# Substitutions in a minibinder against a RelE/ParE family toxin

The target was a type II toxin-antitoxin system RelE/ParE family toxin from Enorma, possibly a single domain of it, and the binder was an 86-residue helical protein.

Target sequence: MSADDRYEIVATATFENQAREIMWYLFEVGGSLKPAESFLEEIEQAKEQLARFPYMGRTARSAALSRRGYRVLALKNHVIVYIVDDARRRVMLYGVFHQRREYEALL

Starting design: DIEEAIKEIIEILKNPSLNPEEKMKKVGKIIVKELKKAPPEERDKKYDRFEEVVKNVMGGSSSGNYSYWRRFLRILGFLRKPEKKR

Co-folded model of the target and the binder:
């Protein structure tokens, strides 16, 4: 409700590039704009949800990554990997991957 | 080379035998190919160049067809940093 309760969403360059490449892939294979537009909408909605509910994603499966603070938010076919910085009231988006990829090995 | 890609894009956009969807698909493939070849730090500048070309050729002439170009540019410019720095 209040903007004062929201965390700032900060995307890393890695996240941005990964999201762009997914968008471009969806455009290339779909032959239409709709799959890429759907993914864009999922990303924007996820940002809004994380700004209000930074801990809504699950912790990473690996104990080592979980101790480093990595959390995972599921989208339709992808996941967002992020960390909550409570001290600065920020959510740091570190990556976005297809849900069937072994993405924890990449972190 | 970006200059060769720009020439090809302009030829496609000005081709009266192609409908707007065909133009979008052909131009989009060229743009994505060029952006994928570029290092990540160069991609925003190259995108801005391509966006300007498309807008200059298509942006003022066809009201009904321009909606495809708006959607198209939004997809290609996803997460672009649009602000010039002062």
């Amino acid at each position: 409700m209040s903007a004062d309760d929201r965390y700032e969403i900060v995307a890393t360059a890695t996240f941005e590039n990964q999201a762009r490449e997914i968008m471009w892939y969806l455009f290339e294979v779909g032959g239409s704009l709709k799959p890429a537009e759907s993914f864009l909408e999922e990303i924007e909605q996820a940002k809004e949800q994380l700004a209000r509910f930074p801990y809504m994603g699950r912790t990473a499966r690996s104990a080592a990554l979980s101790r480093r603070g990595y959390r995972v938010l599921a989208l339709k076919n992808h996941v967002i990997v992020y960390i909550v910085d409570d001290a600065r009231r920020r959510v740091m988006l570190y990556g976005v991957f297809h849900q069937r990829r072994e993405y924890e090995a990449l972190l | 080379d970006i200059e060769e890609a720009i020439k090809e894009i302009i030829e496609i956009l000005k081709n009266p035998s192609l409908n707007p969807e065909e133009k979008m698909k052909k131009v989009g493939k060229i743009i994505v190919k060029e952006l994928k070849k570029a290092p990540p730090e160069e991609r925003d500048k190259k995108y801005d160049r391509f966006e300007e070309v498309v807008k200059n050729v298509m942006g003022g002439s066809s009201s009904g067809n321009y909606s495809y170009w708006r959607r198209f540019l939004r997809i290609l410019g996803f997460l672009r940093k649009p602000e010039k720095k002062r």

The starting design lay against a largely helical face of the toxin. Binder helix 2 covered the target's W24, F27 and L33, helix 4 reached its M23, A36 and L40, and helix 3 paired charges with its R20 and E21. All structures and effects described here come from a prediction model, not from measurement, and real binding may differ.

Each variant carried substitutions in the binder and was compared with the reference, the best design up to that point.

## I75F

I75, on binder helix 4, packed against the target's M23, A36 and E37. Phenylalanine there was predicted to diminish binding sharply. The variant had no reliable pose, perhaps because the ring was too large for the space.

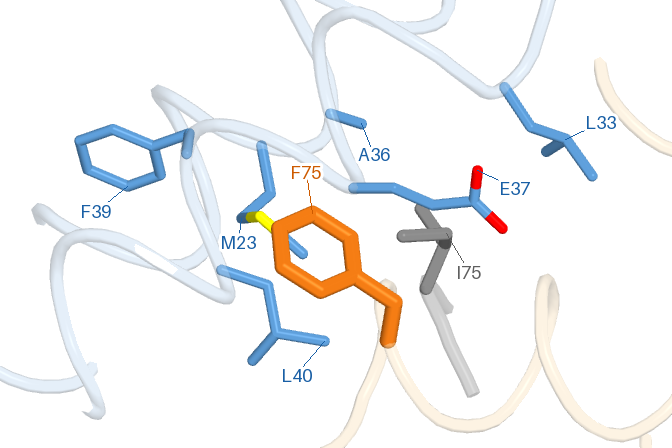
I75F overlaid on the reference pose near target M23, A36 and E37, with the old side chain gray, the new one orange and target residues blue. In every panel, a dashed line is a polar contact in that particular model; some don't hold up in repeat predictions, and the text doesn't count them.

## R71Q

Binder R71, also on helix 4, touched the target's L33 and formed a salt bridge with its E37. With glutamine, predicted binding was reduced. The binding mode became uncertain, plausibly because a neutral amide cannot replace the charge pair.

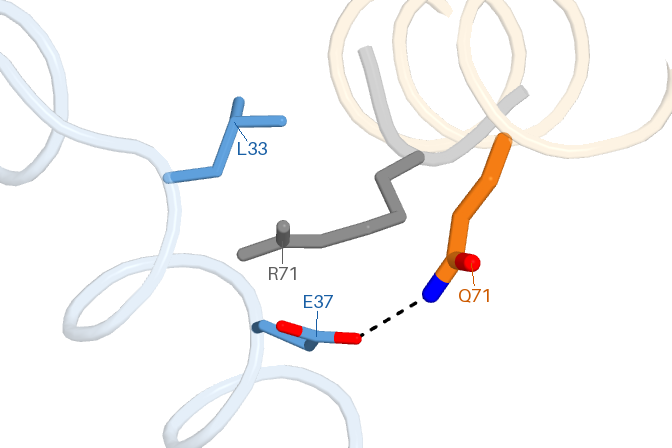
R71Q with target L33 and E37.

## G28Y+L35I+R74H

On binder helix 2, G28 grazed the target's F27 and L35 rested on its W24; R74, on helix 4, lay against target L40. This variant came out far behind in the prediction. Without a dependable pose, the effects of added bulk, altered branching and lost charge could not be separated.

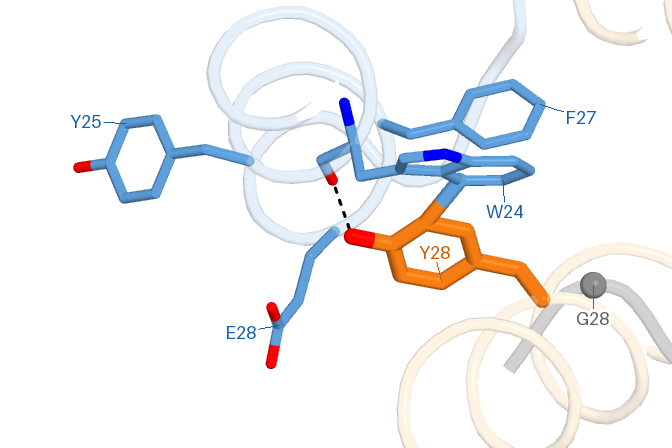
G28Y with target W24, Y25, F27 and E28.

## E21I+R74Y+F78N

Binder E21 brushed the target's G31, R74 met its L40, and F78 sat among its A19, R20, M23, L40 and I43. The substitutions were expected to reduce affinity. No pose was convincing. Putting polar asparagine into a mostly hydrophobic patch was a possible cause, though it was not tested alone.

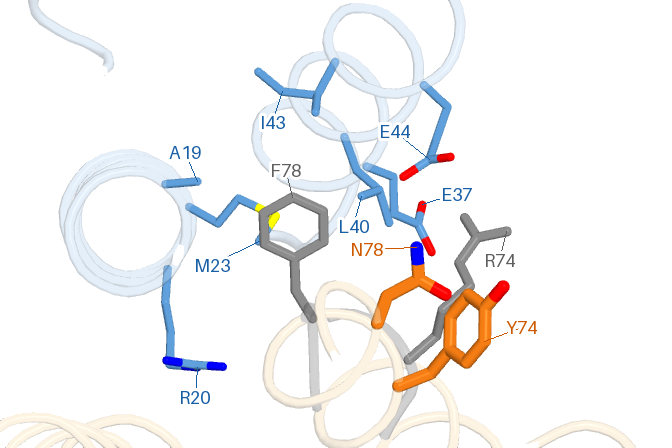
F78N and R74Y with target residues including M23, L40 and I43.

## V32Y

V32, on binder helix 2, nestled against the target's W24 and E28. Tyrosine lowered predicted binding. The model could not place the variant confidently, suggesting limited room beside the tryptophan.

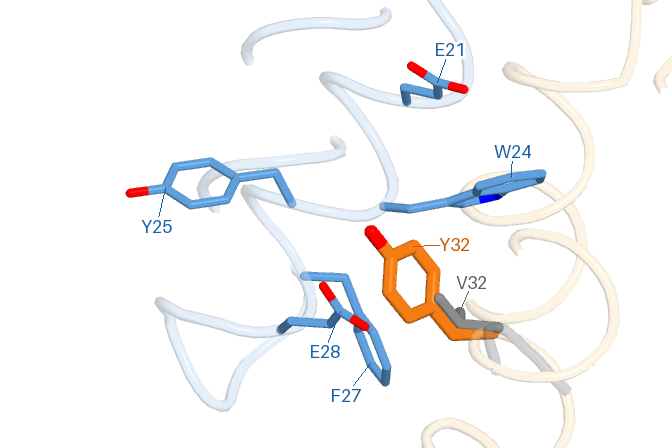
V32Y overlaid on the reference pose near target W24, F27 and E28.

## D44A

D44, on binder helix 3, formed a salt bridge with the target's R20. Alanine came out behind in the prediction. The pose was no longer well defined, so the charge pair may have helped position the starting design.

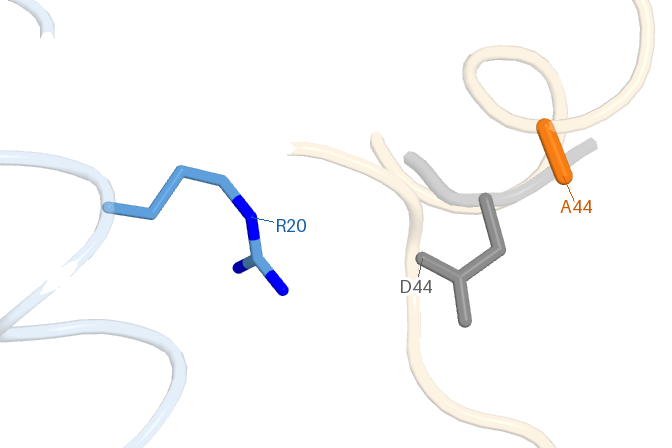
D44A with target R20.

## I75H

Histidine replaced binder I75, the neighbor of the target's M23, A36 and E37. Predicted binding was reduced, and no trustworthy pose emerged. Together with I75F, this suggested that a branched aliphatic side chain suited the site better than a flat ring.

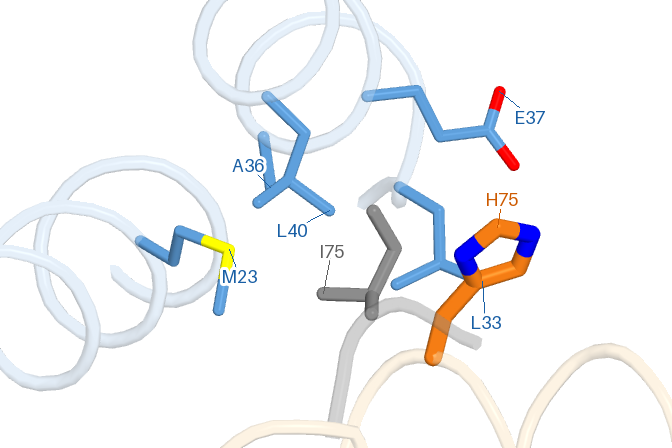
I75H with target M23, A36 and E37.

## L76I

L76, on binder helix 4, made only glancing contact with the target's W24. Isoleucine was predicted to diminish binding and left the docking uncertain. So light a contact did not explain this, although branching near the backbone can disturb a helix.

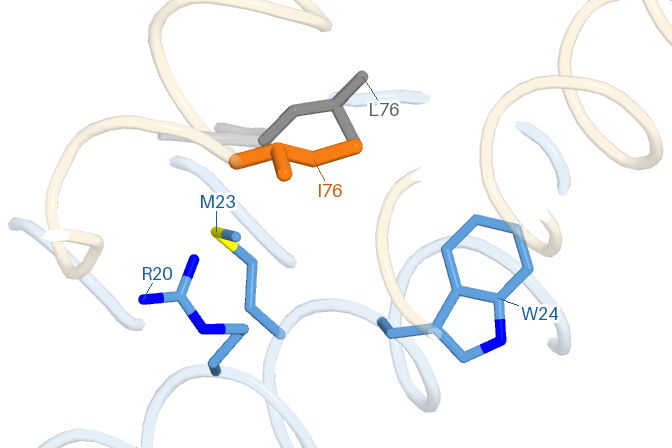
L76I with target R20, M23 and W24.

## L18F+L79M+P82L

Binder L18, in a loop, and P82, at the end of helix 4, had no lasting target contacts. L79 touched the target's E16, and its backbone hydrogen-bonded to target R20. The combination was expected to enhance affinity greatly and became the reference.

The pose shifted. M79 lay against the target's M23, W24 and F27, and L82 against its E16, A19 and R20, while F18 stayed off the interface. Binder K29 reached target E28, and V32 reached target F27. In exchange, binder K25 lost a hydrogen bond to the target's G31 backbone, I75 left target M23, and R43 gave up its salt bridge with target E21, ending near the like-charged R20.

Flexible methionine may have fitted the aromatic patch, and replacing proline may have steadied the helix end while adding packing. No substitution could be credited individually.

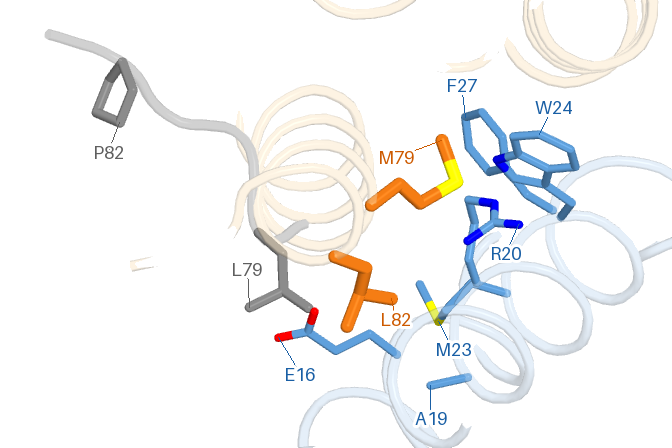
L79M and P82L with target E16, A19, R20, M23, W24 and F27, the old binder overlaid on the new pose.

## V32M+K36N+R43D

Binder V32, K36 and R43 all touched the target's W24. V32 also met its F27 and E28, K36 formed a salt bridge with that glutamate, and R43 sat near its R20. Predicted binding fell steeply.

The binder adopted another pose, with M32 on the target's R20, E21 and W24, N36 hydrogen-bonded to its R20, and D43 without a stable partner. Any relief of charge repulsion was apparently outweighed by disruption around the tryptophan.

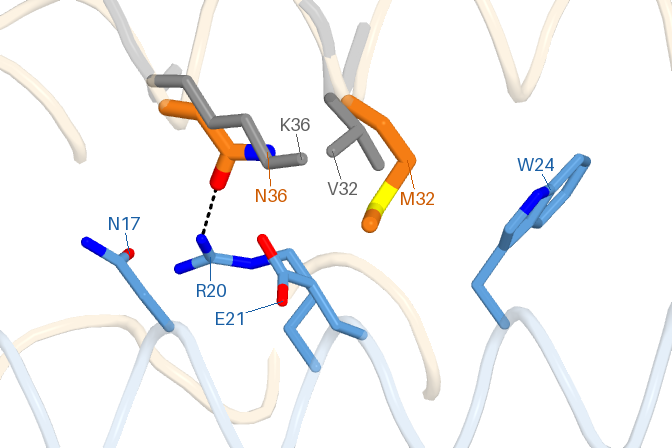
V32M and K36N with target N17, R20, E21 and W24, the old binder overlaid on the new pose.

## K25R

K25, on binder helix 2, leaned on G31 in a target loop. Arginine was predicted to boost binding and was carried into the reference. R25 kept that contact, while binder M24 gained packing against the target's F27, S32 and L33, and R71 lost some against its E37. The benefit may have been indirect, through better seating of helix 2.

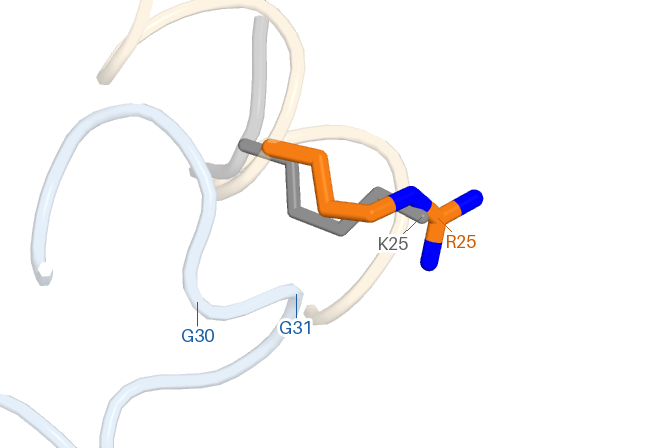
K25R with target G30 and G31.

## M24V+I75V+M79L

Binder M24 covered the target's F27, S32 and L33; I75 its F27, L33, A36 and E37; and M79 its M23, W24 and F27. This set was expected to reduce affinity substantially.

V24 only grazed target L33, and V75 kept just F27 and E37, whereas L79 retained methionine's partners and added R20. Binder I31 left target F27, and R74 lost target L40 and a salt bridge with E41. The shorter valines probably left the interface underfilled.

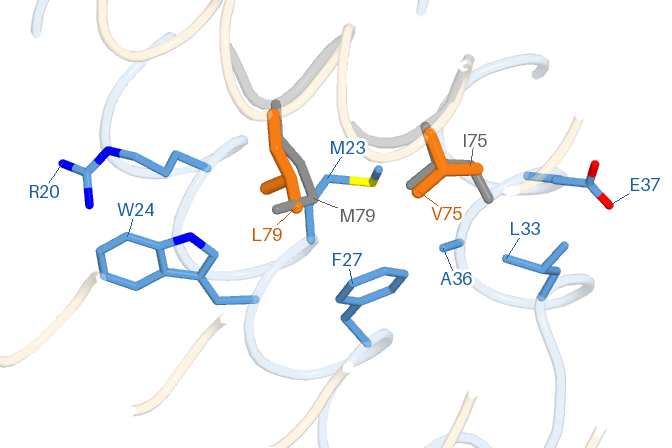
I75V and M79L with target residues including M23, W24, F27 and E37.

## K36R+E83L+R86E

Binder K36 contacted the target's W24 and paired with its E28. In the binder's tail, E83 touched target R20, and R86 had no regular partner. Predicted binding was greatly reduced, with no credible pose. Removing an acid beside R20 or enlarging the lysine might have contributed.

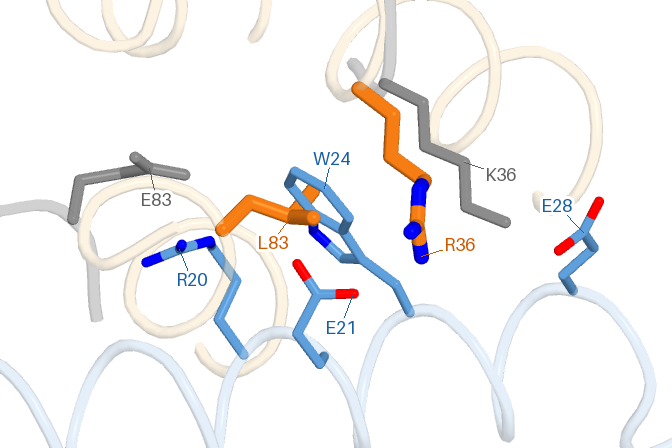
K36R and E83L overlaid on the reference pose near target R20, W24 and E28.

## V32I+L35Y+F72I

Binder V32 and L35 flanked the target's W24, with V32 also on its F27 and E28, while F72 met its F27 and L33. The prediction put this variant far behind and settled on no pose. The side chains remained largely hydrophobic, so mismatched shape was a likely explanation.

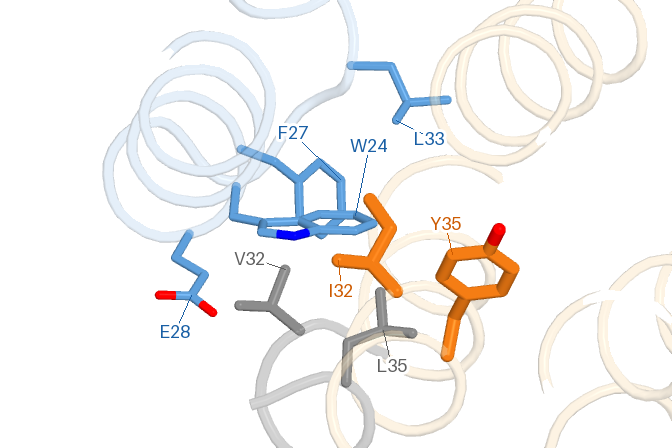
V32I and L35Y with target W24, F27, E28 and L33.

## R86N

R86, the binder's last residue, made no persistent target contact. Asparagine reduced predicted binding. N86 also stayed free, but binder M24 lost the target's F27 and S32, I31 lost its F27, and R71 regained packing on its E37. The contacts did not reveal how the tail caused these distant changes.

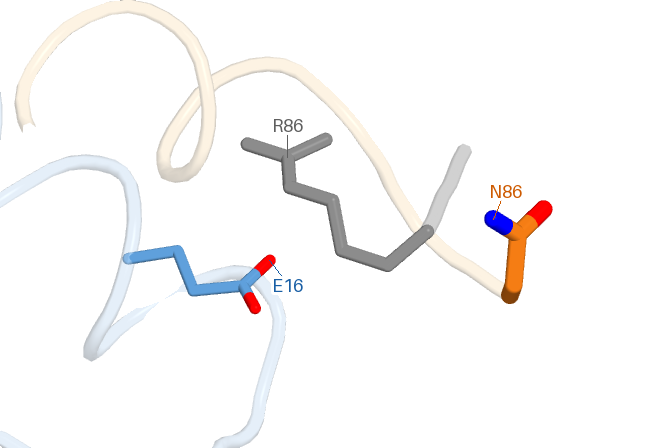
R86N with target E16.

## M24V+E41K+Y68M

Binder M24 lay on the target's F27, S32 and L33, and Y68 on its L33; binder E41, on helix 3, had no consistent partner. The variant came out behind in the prediction.

V24 retained only target L33, M68 scarcely reached it, and K41 remained unengaged. Binder I31 lost target F27, while R71 recovered packing on target E37. Thinner hydrophobic coverage probably mattered.

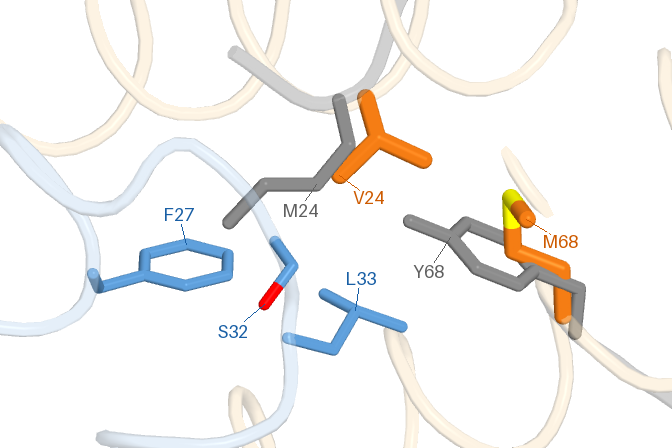
M24V and Y68M with target F27, S32 and L33.

## N15D+Y66K+K81D

Binder N15, in a loop, and Y66 and K81, on helix 4, all lacked sustained target contacts. Predicted binding was essentially unchanged, and the reference was kept. The new residues also stayed off the interface, which probably explained the tolerance.

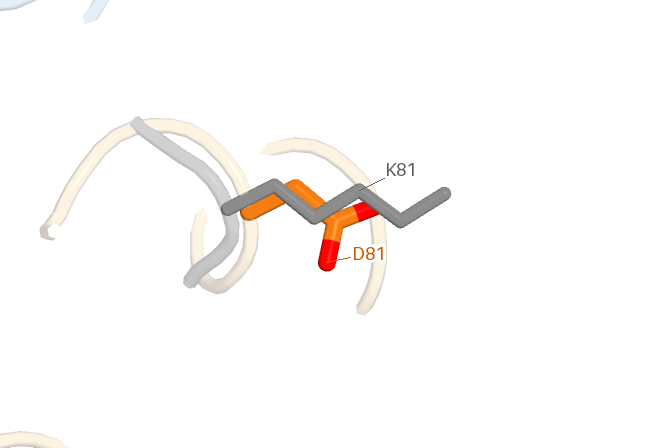
K81D, with no target residue close enough to be drawn.

## The final design and the target's preferences

The best design carried L18F+K25R+L79M+P82L. It came out far ahead of the start in the prediction, with a confidently modelled interface.

Final design: DIEEAIKEIIEILKNPSFNPEEKMRKVGKIIVKELKKAPPEERDKKYDRFEEVVKNVMGGSSSGNYSYWRRFLRILGFMRKLEKKR

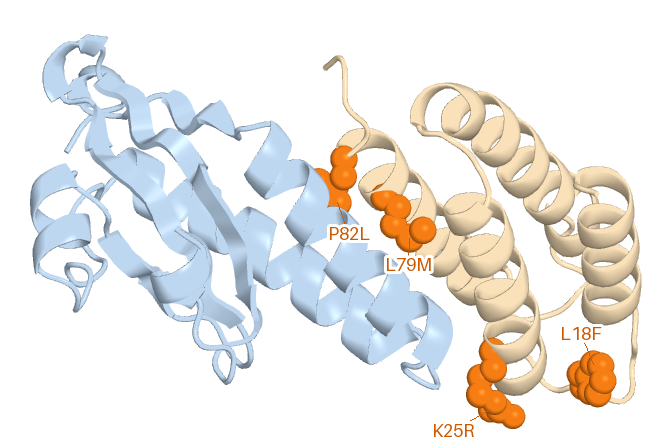
The final complex, with the target pale blue, the binder pale orange and side chains that differ from the start as orange spheres.

The predictions favored close hydrophobic coverage of the target's M23, W24, F27, L33 and L40. On binder helix 2, that meant a long methionine at 24, compact valine at 32 and leucine at 35. On helix 4, it meant aromatics at 68, 72 and 78, and aliphatic side chains at 75 and 76. The pair M79 and L82, introduced together with F18, covered the target's aromatic patch and its surface around A19.

Around this core, the favored design placed positive side chains against target acids: K36 with E28, R71 with E37 and R74 with E41. Arginine was preferred to lysine at binder position 25.

The predictions argued against rings at binder positions 32 and 75, isoleucine at 76, neutralizing R71 and, in the starting pose, removing D44. Combinations that shortened M24 or reworked the packing around target W24 also fared poorly. Binder positions 15, 66 and 81 tolerated new charges, but R86N showed that even a residue off the interface could affect predicted binding.